Designing an antibody against ribosomal protein uL24

The target is bacterial large ribosomal subunit protein uL24.

Target sequence: MKIKKGDNVIVIAGKDRGKTGKVEKVFTKTDMVLVEGVNVITKHQKNRRSGSQGQVVKKAAPVHVSNVALSEGGKPVRVGYKQEGEKKARVSRKSGKTI

Starting antibody Fv, numbered sequentially along each chain: VH: EVQLVESGGGLVQPGGSLRLSCAASGYTRSYYFMNWVRQAPGKGLEWVGDISNIGGTTNYNQNFKDRFTISRDKSKNTAYLQMNSLRAEDTAVYYCARLVFSPEILFTLLYWGQGTLVTVSS VL: DIQMTQSPSSLSASVGDRVTITCRASESISDSGNNFLNWFQQKPGKAPKLLIYSASSLQSGVPSRFSGSGSGTDFTLTISSLQPEDFATYYCHQSFGGSLAFGQGTKVEIK

Predicted complex (target, then binder):
Amino acid sequence: MKIKKGDNVIVIAGKDRGKTGKVEKVFTKTDMVLVEGVNVITKHQKNRRSGSQGQVVKKAAPVHVSNVALSEGGKPVRVGYKQEGEKKARVSRKSGKTI
Amino acid sequence: EVQLVESGGGLVQPGGSLRLSCAASGYTRSYYFMNWVRQAPGKGLEWVGDISNIGGTTNYNQNFKDRFTISRDKSKNTAYLQMNSLRAEDTAVYYCARLVFSPEILFTLLYWGQGTLVTVSS
Amino acid sequence: DIQMTQSPSSLSASVGDRVTITCRASESISDSGNNFLNWFQQKPGKAPKLLIYSASSLQSGVPSRFSGSGSGTDFTLTISSLQPEDFATYYCHQSFGGSLAFGQGTKVEIK
Repeated sequence: MKIKKGDNVIVIAGKDRGKTGKVEKVFTKTDMVLVEGVNVITKHQKNRRSGSQGQVVKKAAPVHVSNVALSEGGKPVRVGYKQEGEKKARVSRKSGKTI
Repeated sequence: EVQLVESGGGLVQPGGSLRLSCAASGYTRSYYFMNWVRQAPGKGLEWVGDISNIGGTTNYNQNFKDRFTISRDKSKNTAYLQMNSLRAEDTAVYYCARLVFSPEILFTLLYWGQGTLVTVSS
Repeated sequence: DIQMTQSPSSLSASVGDRVTITCRASESISDSGNNFLNWFQQKPGKAPKLLIYSASSLQSGVPSRFSGSGSGTDFTLTISSLQPEDFATYYCHQSFGGSLAFGQGTKVEIK
């Protein structure tokens, strides 16, 4: 999987297409990611304290990695790799910078 | 160079059905959506819906969702618009157009076919 | 769904005039410096032709008298000196989110 926690991404499919955000969590078993501000759903949370009604909250739901692309400065980026010691670093093909 | 050719238009009676095809040729490496856009005589452009080239995800203008279905055949590089329960107001030129995603142009309807005419009349 | 309101619906102008067409989105179609607004020209009997992408970028082969500006919800197409071949209908188009939309169109007629 080429998407990591902390990556900046742009959504390329679905209702949130065009939005950008930071990857908050990666679910490697299902190839899903949580992206800040993306796939926000309304959830009813049961209030466990007495005297209160349940609440409606907005929560980001996971999106599939195929629906996002890495971004650099708000723009999608083509990804390359560069050898750094014993492992490969992920770089922008446009800028050459590690991403 | 991407080329898009619509086919399947013609005369159909109200209540009938018709399937339009959009055949694509030419090379592309981009993620894209194949779109259907219609234009009634003397009227503006109206987006009908689209289908992605990866995963086959569809999106619809809510005005058409009950009667129109978009599909594709990956092996033939062809998208389809199935239109059911046709009405006189569905008379239009139907275009296919490709919404292309790239760093330079983002999401832009870059390639258009020449359109196919659908006439719904008794 | 994002609605696009284009104005005016039609206009008449003389060759050489400066023409301005506006397009307003019901909510922002800009994000992180990206403007998801495109302009198309359509002549009778022909498919639409892309003029401007990303609000202000001129498509290859389009004359420099065409320009675009704006961000957020308000966008403008300008023709700096109208030519006879510019008699056409112009559409804005937003590509933000999963539900695309065109403006209603502006018919430009030569006096």

All structures and outcomes here are computed predictions, and none has been measured.

Does predicted affinity rise or fall on changing heavy leucine 106 to phenylalanine, light asparagine 34 to tyrosine and light glycine 97 to aspartate? In the starting design, our first reference, the leucine rests on target Pro76, the asparagine hydrogen-bonds to target Gly74 and Lys75, and the glycine's backbone bonds to target Arg17.

Result: It falls sharply. The variant cannot be placed reliably on the target. All three side chains grow, so crowding is a possible cause.

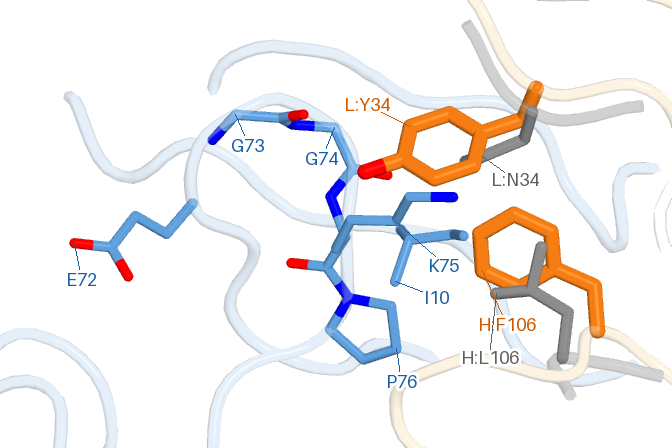
Light Asn34 to tyrosine and heavy Leu106 to phenylalanine are overlaid on the reference pose, old side chains gray and new ones orange, with target Gly74, Lys75 and Pro76 in blue. In every panel, a dashed line is a polar contact in that particular model; only those that persist from model to model count as bonds in the text.

Does changing heavy tyrosine 31 to serine, heavy leucine 99 to asparagine and light phenylalanine 96 to leucine undermine the reference? The tyrosine covers target Ile12 and Ala13, heavy Leu99 grazes target Arg17, and the phenylalanine lies against target Gly18 and Lys19.

Result: Yes, predicted binding suffers badly. No dependable pose emerges, perhaps because two aromatic packing surfaces disappear together.

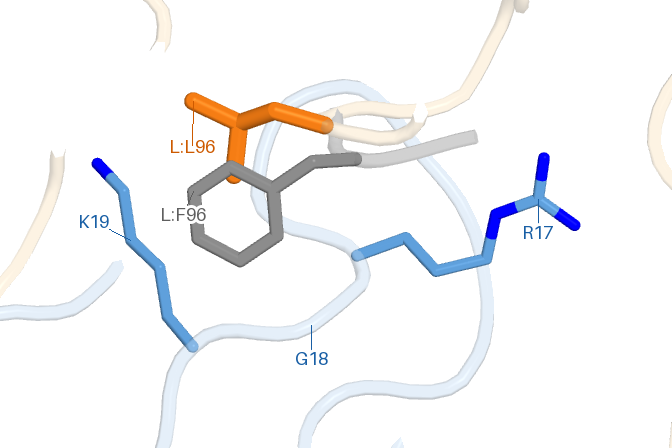
Light Phe96 to leucine is shown beside target Arg17, Gly18 and Lys19.

Suppose we change heavy tyrosine 31 to phenylalanine, light serine 95 to asparagine and light phenylalanine 96 to leucine. The serine only brushes target Arg17, and the original rings pack as just described. Would that be an upgrade?

Result: No, a large predicted downgrade, with the pose uncertain. Light Leu96 is shared with the previous variant, which makes it a suspect without isolating it.

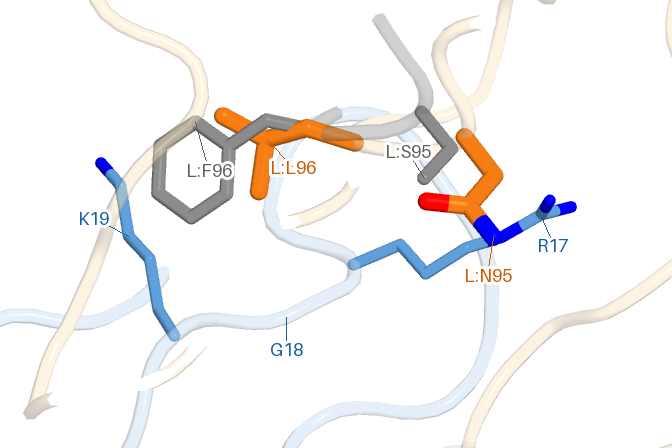
Light Phe96 to leucine and light Ser95 to asparagine appear with target Arg17, Gly18 and Lys19.

Is affinity gained or lost by changing heavy aspartate 50 to lysine, heavy leucine 99 to isoleucine and light glycine 33 to leucine? Both original heavy residues graze target Arg17, while the glycine just reaches target Lys75.

Result: Much predicted affinity is lost, and no reliable contacts can be read. A positive lysine near target Arg17 may repel it.

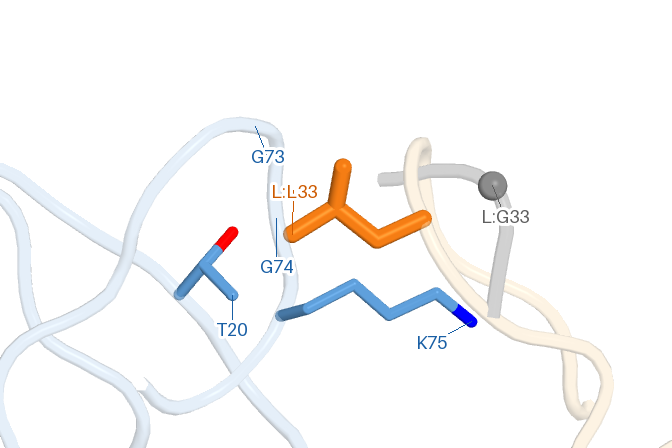
Light Gly33 to leucine is overlaid on the reference pose near target Thr20, Gly74 and Lys75.

Does changing heavy phenylalanine 33 to glutamate, light aspartate 31 to asparagine and light phenylalanine 96 to tyrosine undermine the reference? The heavy ring meets target Ala13 and Arg17, the aspartate hydrogen-bonds to target Thr20, and the light ring covers target Gly18 and Lys19.

Result: No, predicted binding improves, and this variant becomes the reference. Heavy Glu33 forms a salt bridge with target Arg17, light Asn31 bonds to the backbone of target Gly18, and light Tyr96 lies against both target residues. Pairing the arginine's charge plausibly helps, though the three replacements share the credit.

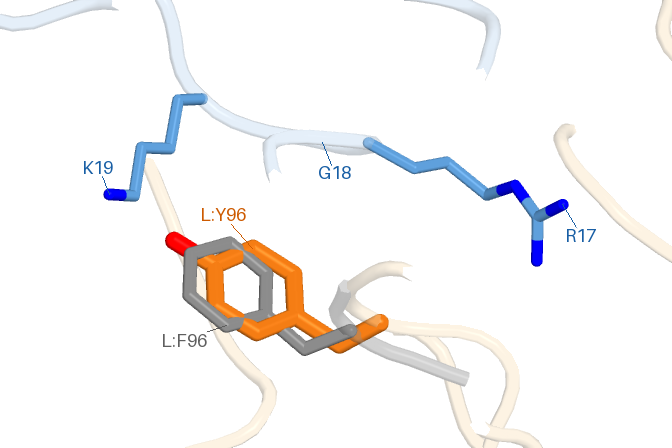
Light Phe96 to tyrosine is shown with target Arg17, Gly18 and Lys19.

Suppose we change light leucine 100 to glutamine, where the leucine makes only glancing contact with target Arg17. Would that be an upgrade?

Result: Yes, a predicted upgrade, and it is carried forward. The glutamine's own contact stays marginal, but light Ser95 gains a backbone hydrogen bond to target Arg17, and heavy Tyr31 bonds to the backbone of target Ile12. Light Asn31 loses its bond. A polar neighbor may suit the charged arginine better than leucine does.

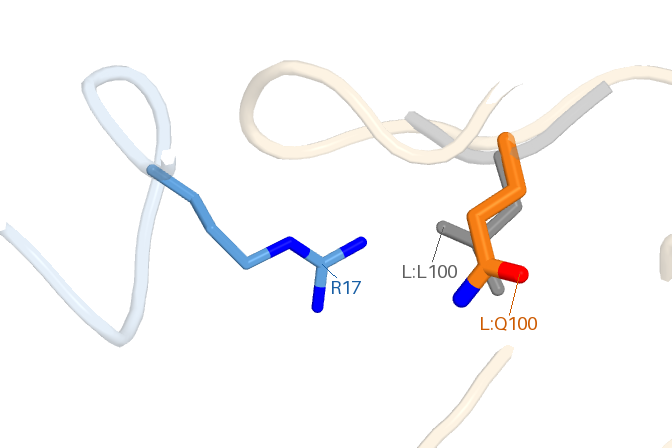
Light Leu100 to glutamine is shown beside target Arg17.

Does changing heavy tyrosine 31 to phenylalanine alone gain or lose affinity? The tyrosine rests on target Ile12 and hydrogen-bonds to its backbone.

Result: Neither; predicted affinity is about the same, and the reference stays. The ring keeps its packing without the bond, while elsewhere heavy Asp50 gains a salt bridge to target Arg17. The hydroxyl appears dispensable.

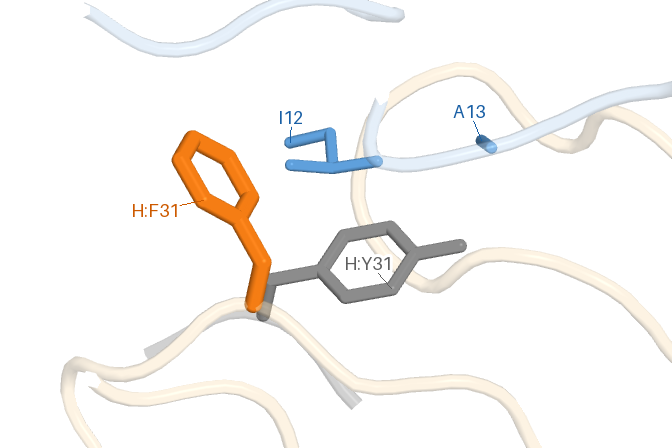
Heavy Tyr31 to phenylalanine appears with target Ile12 and Ala13.

Does changing light serine 32 to asparagine undermine the reference? The serine touches target Thr20 and hydrogen-bonds to it.

Result: No, predicted binding keeps pace, though the replacement is not kept. Asparagine preserves both contacts, suggesting that either small polar side chain serves.

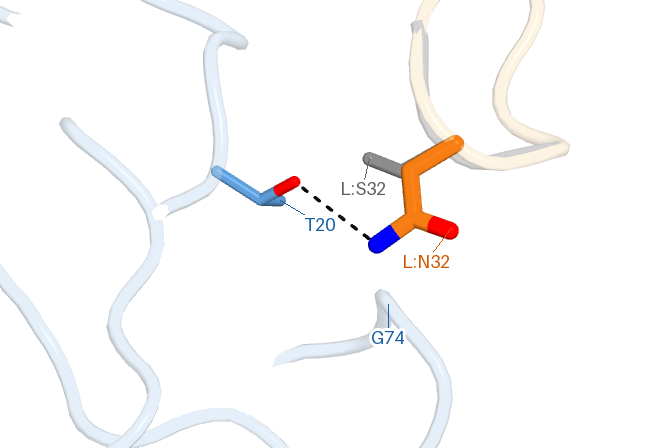
Light Ser32 to asparagine is shown near target Thr20 and Gly74.

Suppose we change heavy isoleucine 54 to valine, heavy phenylalanine 101 to leucine and heavy phenylalanine 107 to tryptophan. The isoleucine brushes target Ser66, heavy Phe101 covers target Ile12, Ala69 and Pro76, and heavy Phe107 meets target Ile12 and Arg17. Would that be an upgrade?

Result: No, a predicted downgrade. The tryptophan reaches further, to target Ile10, Val11 and Gly18, and bonds to the backbone of target Ile12. However, the leucine misses target Ala69, heavy Pro103 leaves target Pro76, and light Tyr96 leaves target Arg17. The bigger ring may win contacts at its neighbors' expense.

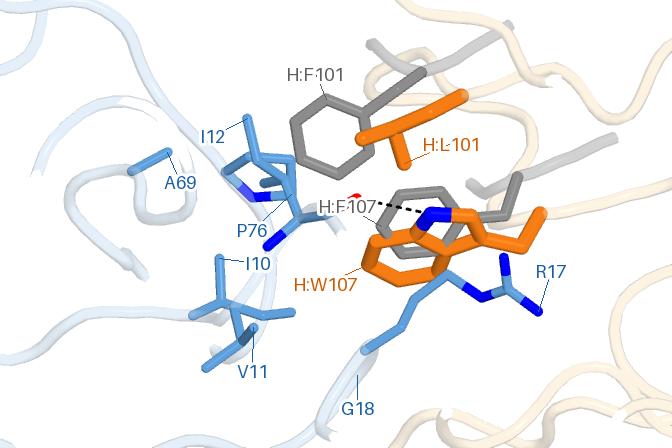
Heavy Phe107 to tryptophan and heavy Phe101 to leucine appear among target Ile12, Arg17, Ala69 and Pro76.

Is affinity gained or lost by changing light asparagine 34 to aspartate, light serine 95 to tyrosine and light glycine 97 to glutamine? The asparagine bonds to target Gly74 and Lys75, and the other two hold target Arg17 through their backbones.

Result: Predicted affinity drops steeply, leaving no trustworthy pose. Aspartate might complement target Lys75, but added bulk around target Arg17 could outweigh that.

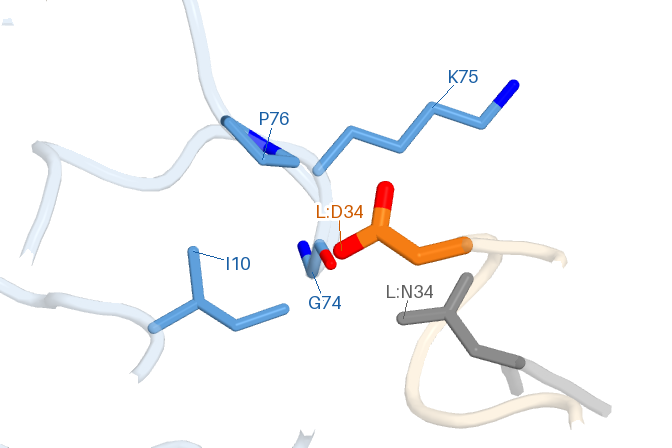
Light Asn34 to aspartate is shown with target Gly74, Lys75 and Pro76.

Does changing heavy leucine 106 to aspartate and light glycines 97 and 98 to leucine undermine the reference? Heavy Leu106 sits on target Pro76, while the glycines bond backbone to backbone with target Arg17 and Gly14, respectively.

Result: Yes, modelled binding is far weaker, and the pose is unresolved. Glycine allows close approaches and backbone angles that leucine may prevent, and aspartate is probably a poor partner for proline's nonpolar ring.

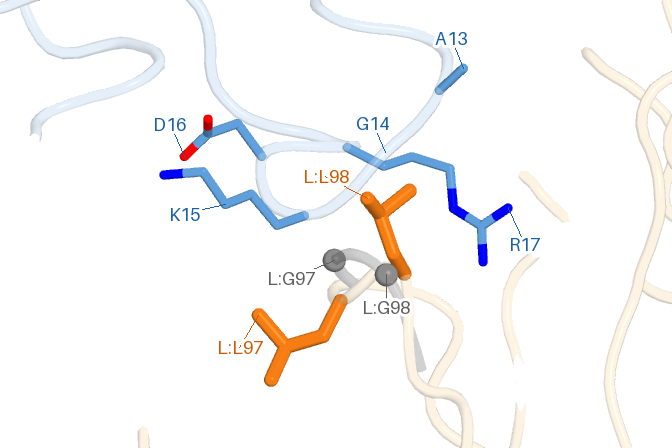
Light Gly97 and Gly98, each changed to leucine, are overlaid on the reference pose beside target Gly14 through Arg17.

Suppose we change heavy tyrosine 31 to leucine, heavy aspartate 50 to leucine and heavy leucine 106 to threonine. In order, the originals hold target Ile12, graze target Arg17 and rest on target Pro76. Would that be an upgrade?

Result: No, a predicted downgrade. Heavy Leu31 still meets target Ile12, without the hydrogen bond, but heavy Leu50 and Thr106 make no lasting target contact. Losing an acid near the arginine and packing against the proline may both cost something.

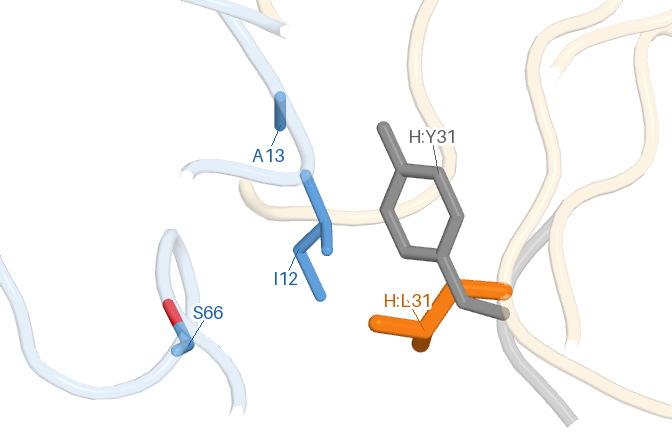
Heavy Tyr31 to leucine appears with target Ile12, Ala13 and Ser66.

Does affinity rise or fall on changing heavy phenylalanine 101 to glutamate, light asparagine 34 to isoleucine and light phenylalanine 36 to threonine? The heavy ring covers target Ile12, Ala69 and Pro76, the asparagine bonds to target Gly74 and Lys75, and the light ring lies on target Gly18.

Result: Predicted affinity falls a long way, with no credible placement. Mismatched chemistry is a likely reason, since a charge faces a nonpolar patch and a hydrocarbon replaces a hydrogen-bonding group.

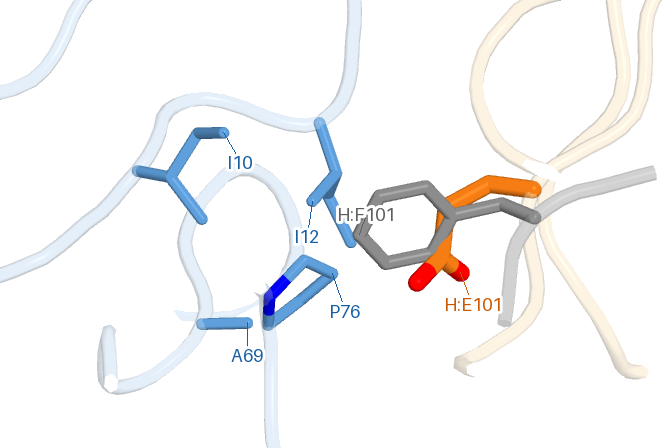
Heavy Phe101 to glutamate is shown among target Ile10, Ile12, Ala69 and Pro76.

Does changing light tyrosine 96 to aspartate, light glycine 97 to proline and light glycine 98 to glutamate undermine the reference? The tyrosine lies against target Arg17 and Gly18, and the glycines bond to target Arg17 and Gly14.

Result: Yes, predicted binding is severely weakened, and no pose is dependable. Proline restricts the backbone and lacks an amide hydrogen, so the loop may lose its fit even though the acids complement nearby target charges.

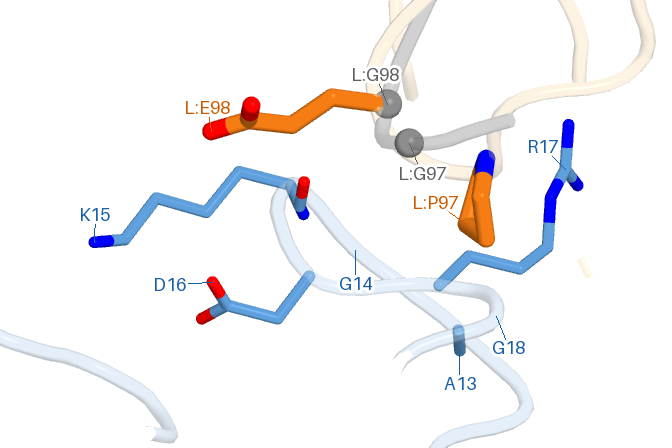
Light Gly97 to proline and light Gly98 to glutamate are overlaid on the reference pose near target Gly14 through Gly18.

Suppose we change heavy tyrosine 31 to phenylalanine, heavy phenylalanine 101 to leucine and light phenylalanine 36 to tyrosine. Both original heavy residues meet target Ile12, heavy Phe101 also covers target Ala69 and Pro76, and light Phe36 rests on target Gly18. Would that be an upgrade?

Result: Yes, a predicted upgrade, and all three are kept. Light Tyr36 retains its packing and adds a hydrogen bond to the backbone of target Gly18. Heavy Leu101 keeps target Ile12 and Pro76, heavy Phe31 takes over target Ala69, and heavy Asp50 forms a salt bridge with target Arg17. The new hydroxyl is a plausible contributor, but it is never tested alone.

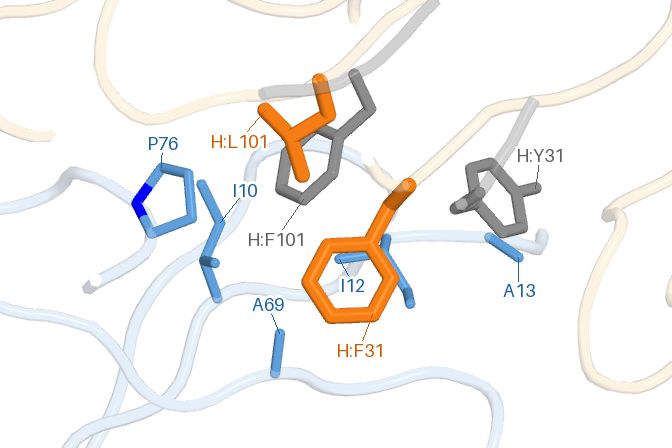
Heavy Phe101 to leucine and heavy Tyr31 to phenylalanine appear with target Ile12, Ala69 and Pro76.

This variant is the best overall, predicted to bind far better than the start. It carries heavy Phe31, Glu33 and Leu101 with light Asn31, Tyr36, Tyr96 and Gln100.

Final sequence: VH: EVQLVESGGGLVQPGGSLRLSCAASGYTRSFYEMNWVRQAPGKGLEWVGDISNIGGTTNYNQNFKDRFTISRDKSKNTAYLQMNSLRAEDTAVYYCARLVLSPEILFTLLYWGQGTLVTVSS VL: DIQMTQSPSSLSASVGDRVTITCRASESISNSGNNYLNWFQQKPGKAPKLLIYSASSLQSGVPSRFSGSGSGTDFTLTISSLQPEDFATYYCHQSYGGSQAFGQGTKVEIK

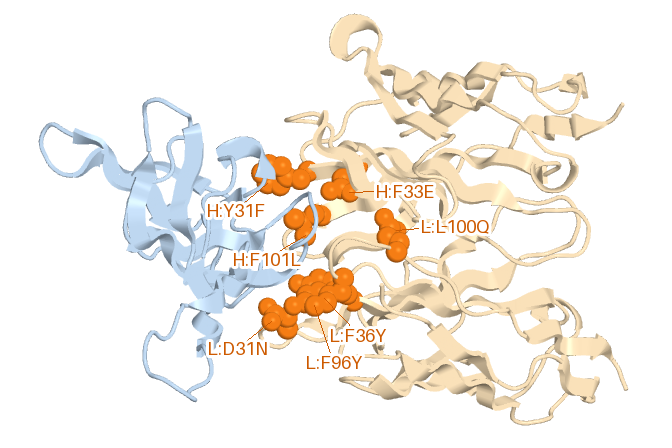
The whole final complex shows the target in pale blue and the binder in pale orange, with side chains that differ from the start as orange spheres.

The predictions favor surrounding target Arg17 with acids at heavy 33 and 50, backbone hydrogen bonds from light 95 and 97, and glutamine at light 100. The patch formed by target Ile12, Ala69 and Pro76 suits nonpolar side chains at heavy 31, 101, 106 and 107. Target Gly18 suits aromatic rings at light 36 and 96, while small polar residues serve at light 32, facing target Thr20, and light 34, facing target Gly74 and Lys75.

The predictions disfavor replacing light Gly97 or Gly98, removing the ring at light 96, putting positive charge beside target Arg17, or placing acids on the nonpolar patch. Each of these warnings is inferred from variants with several replacements.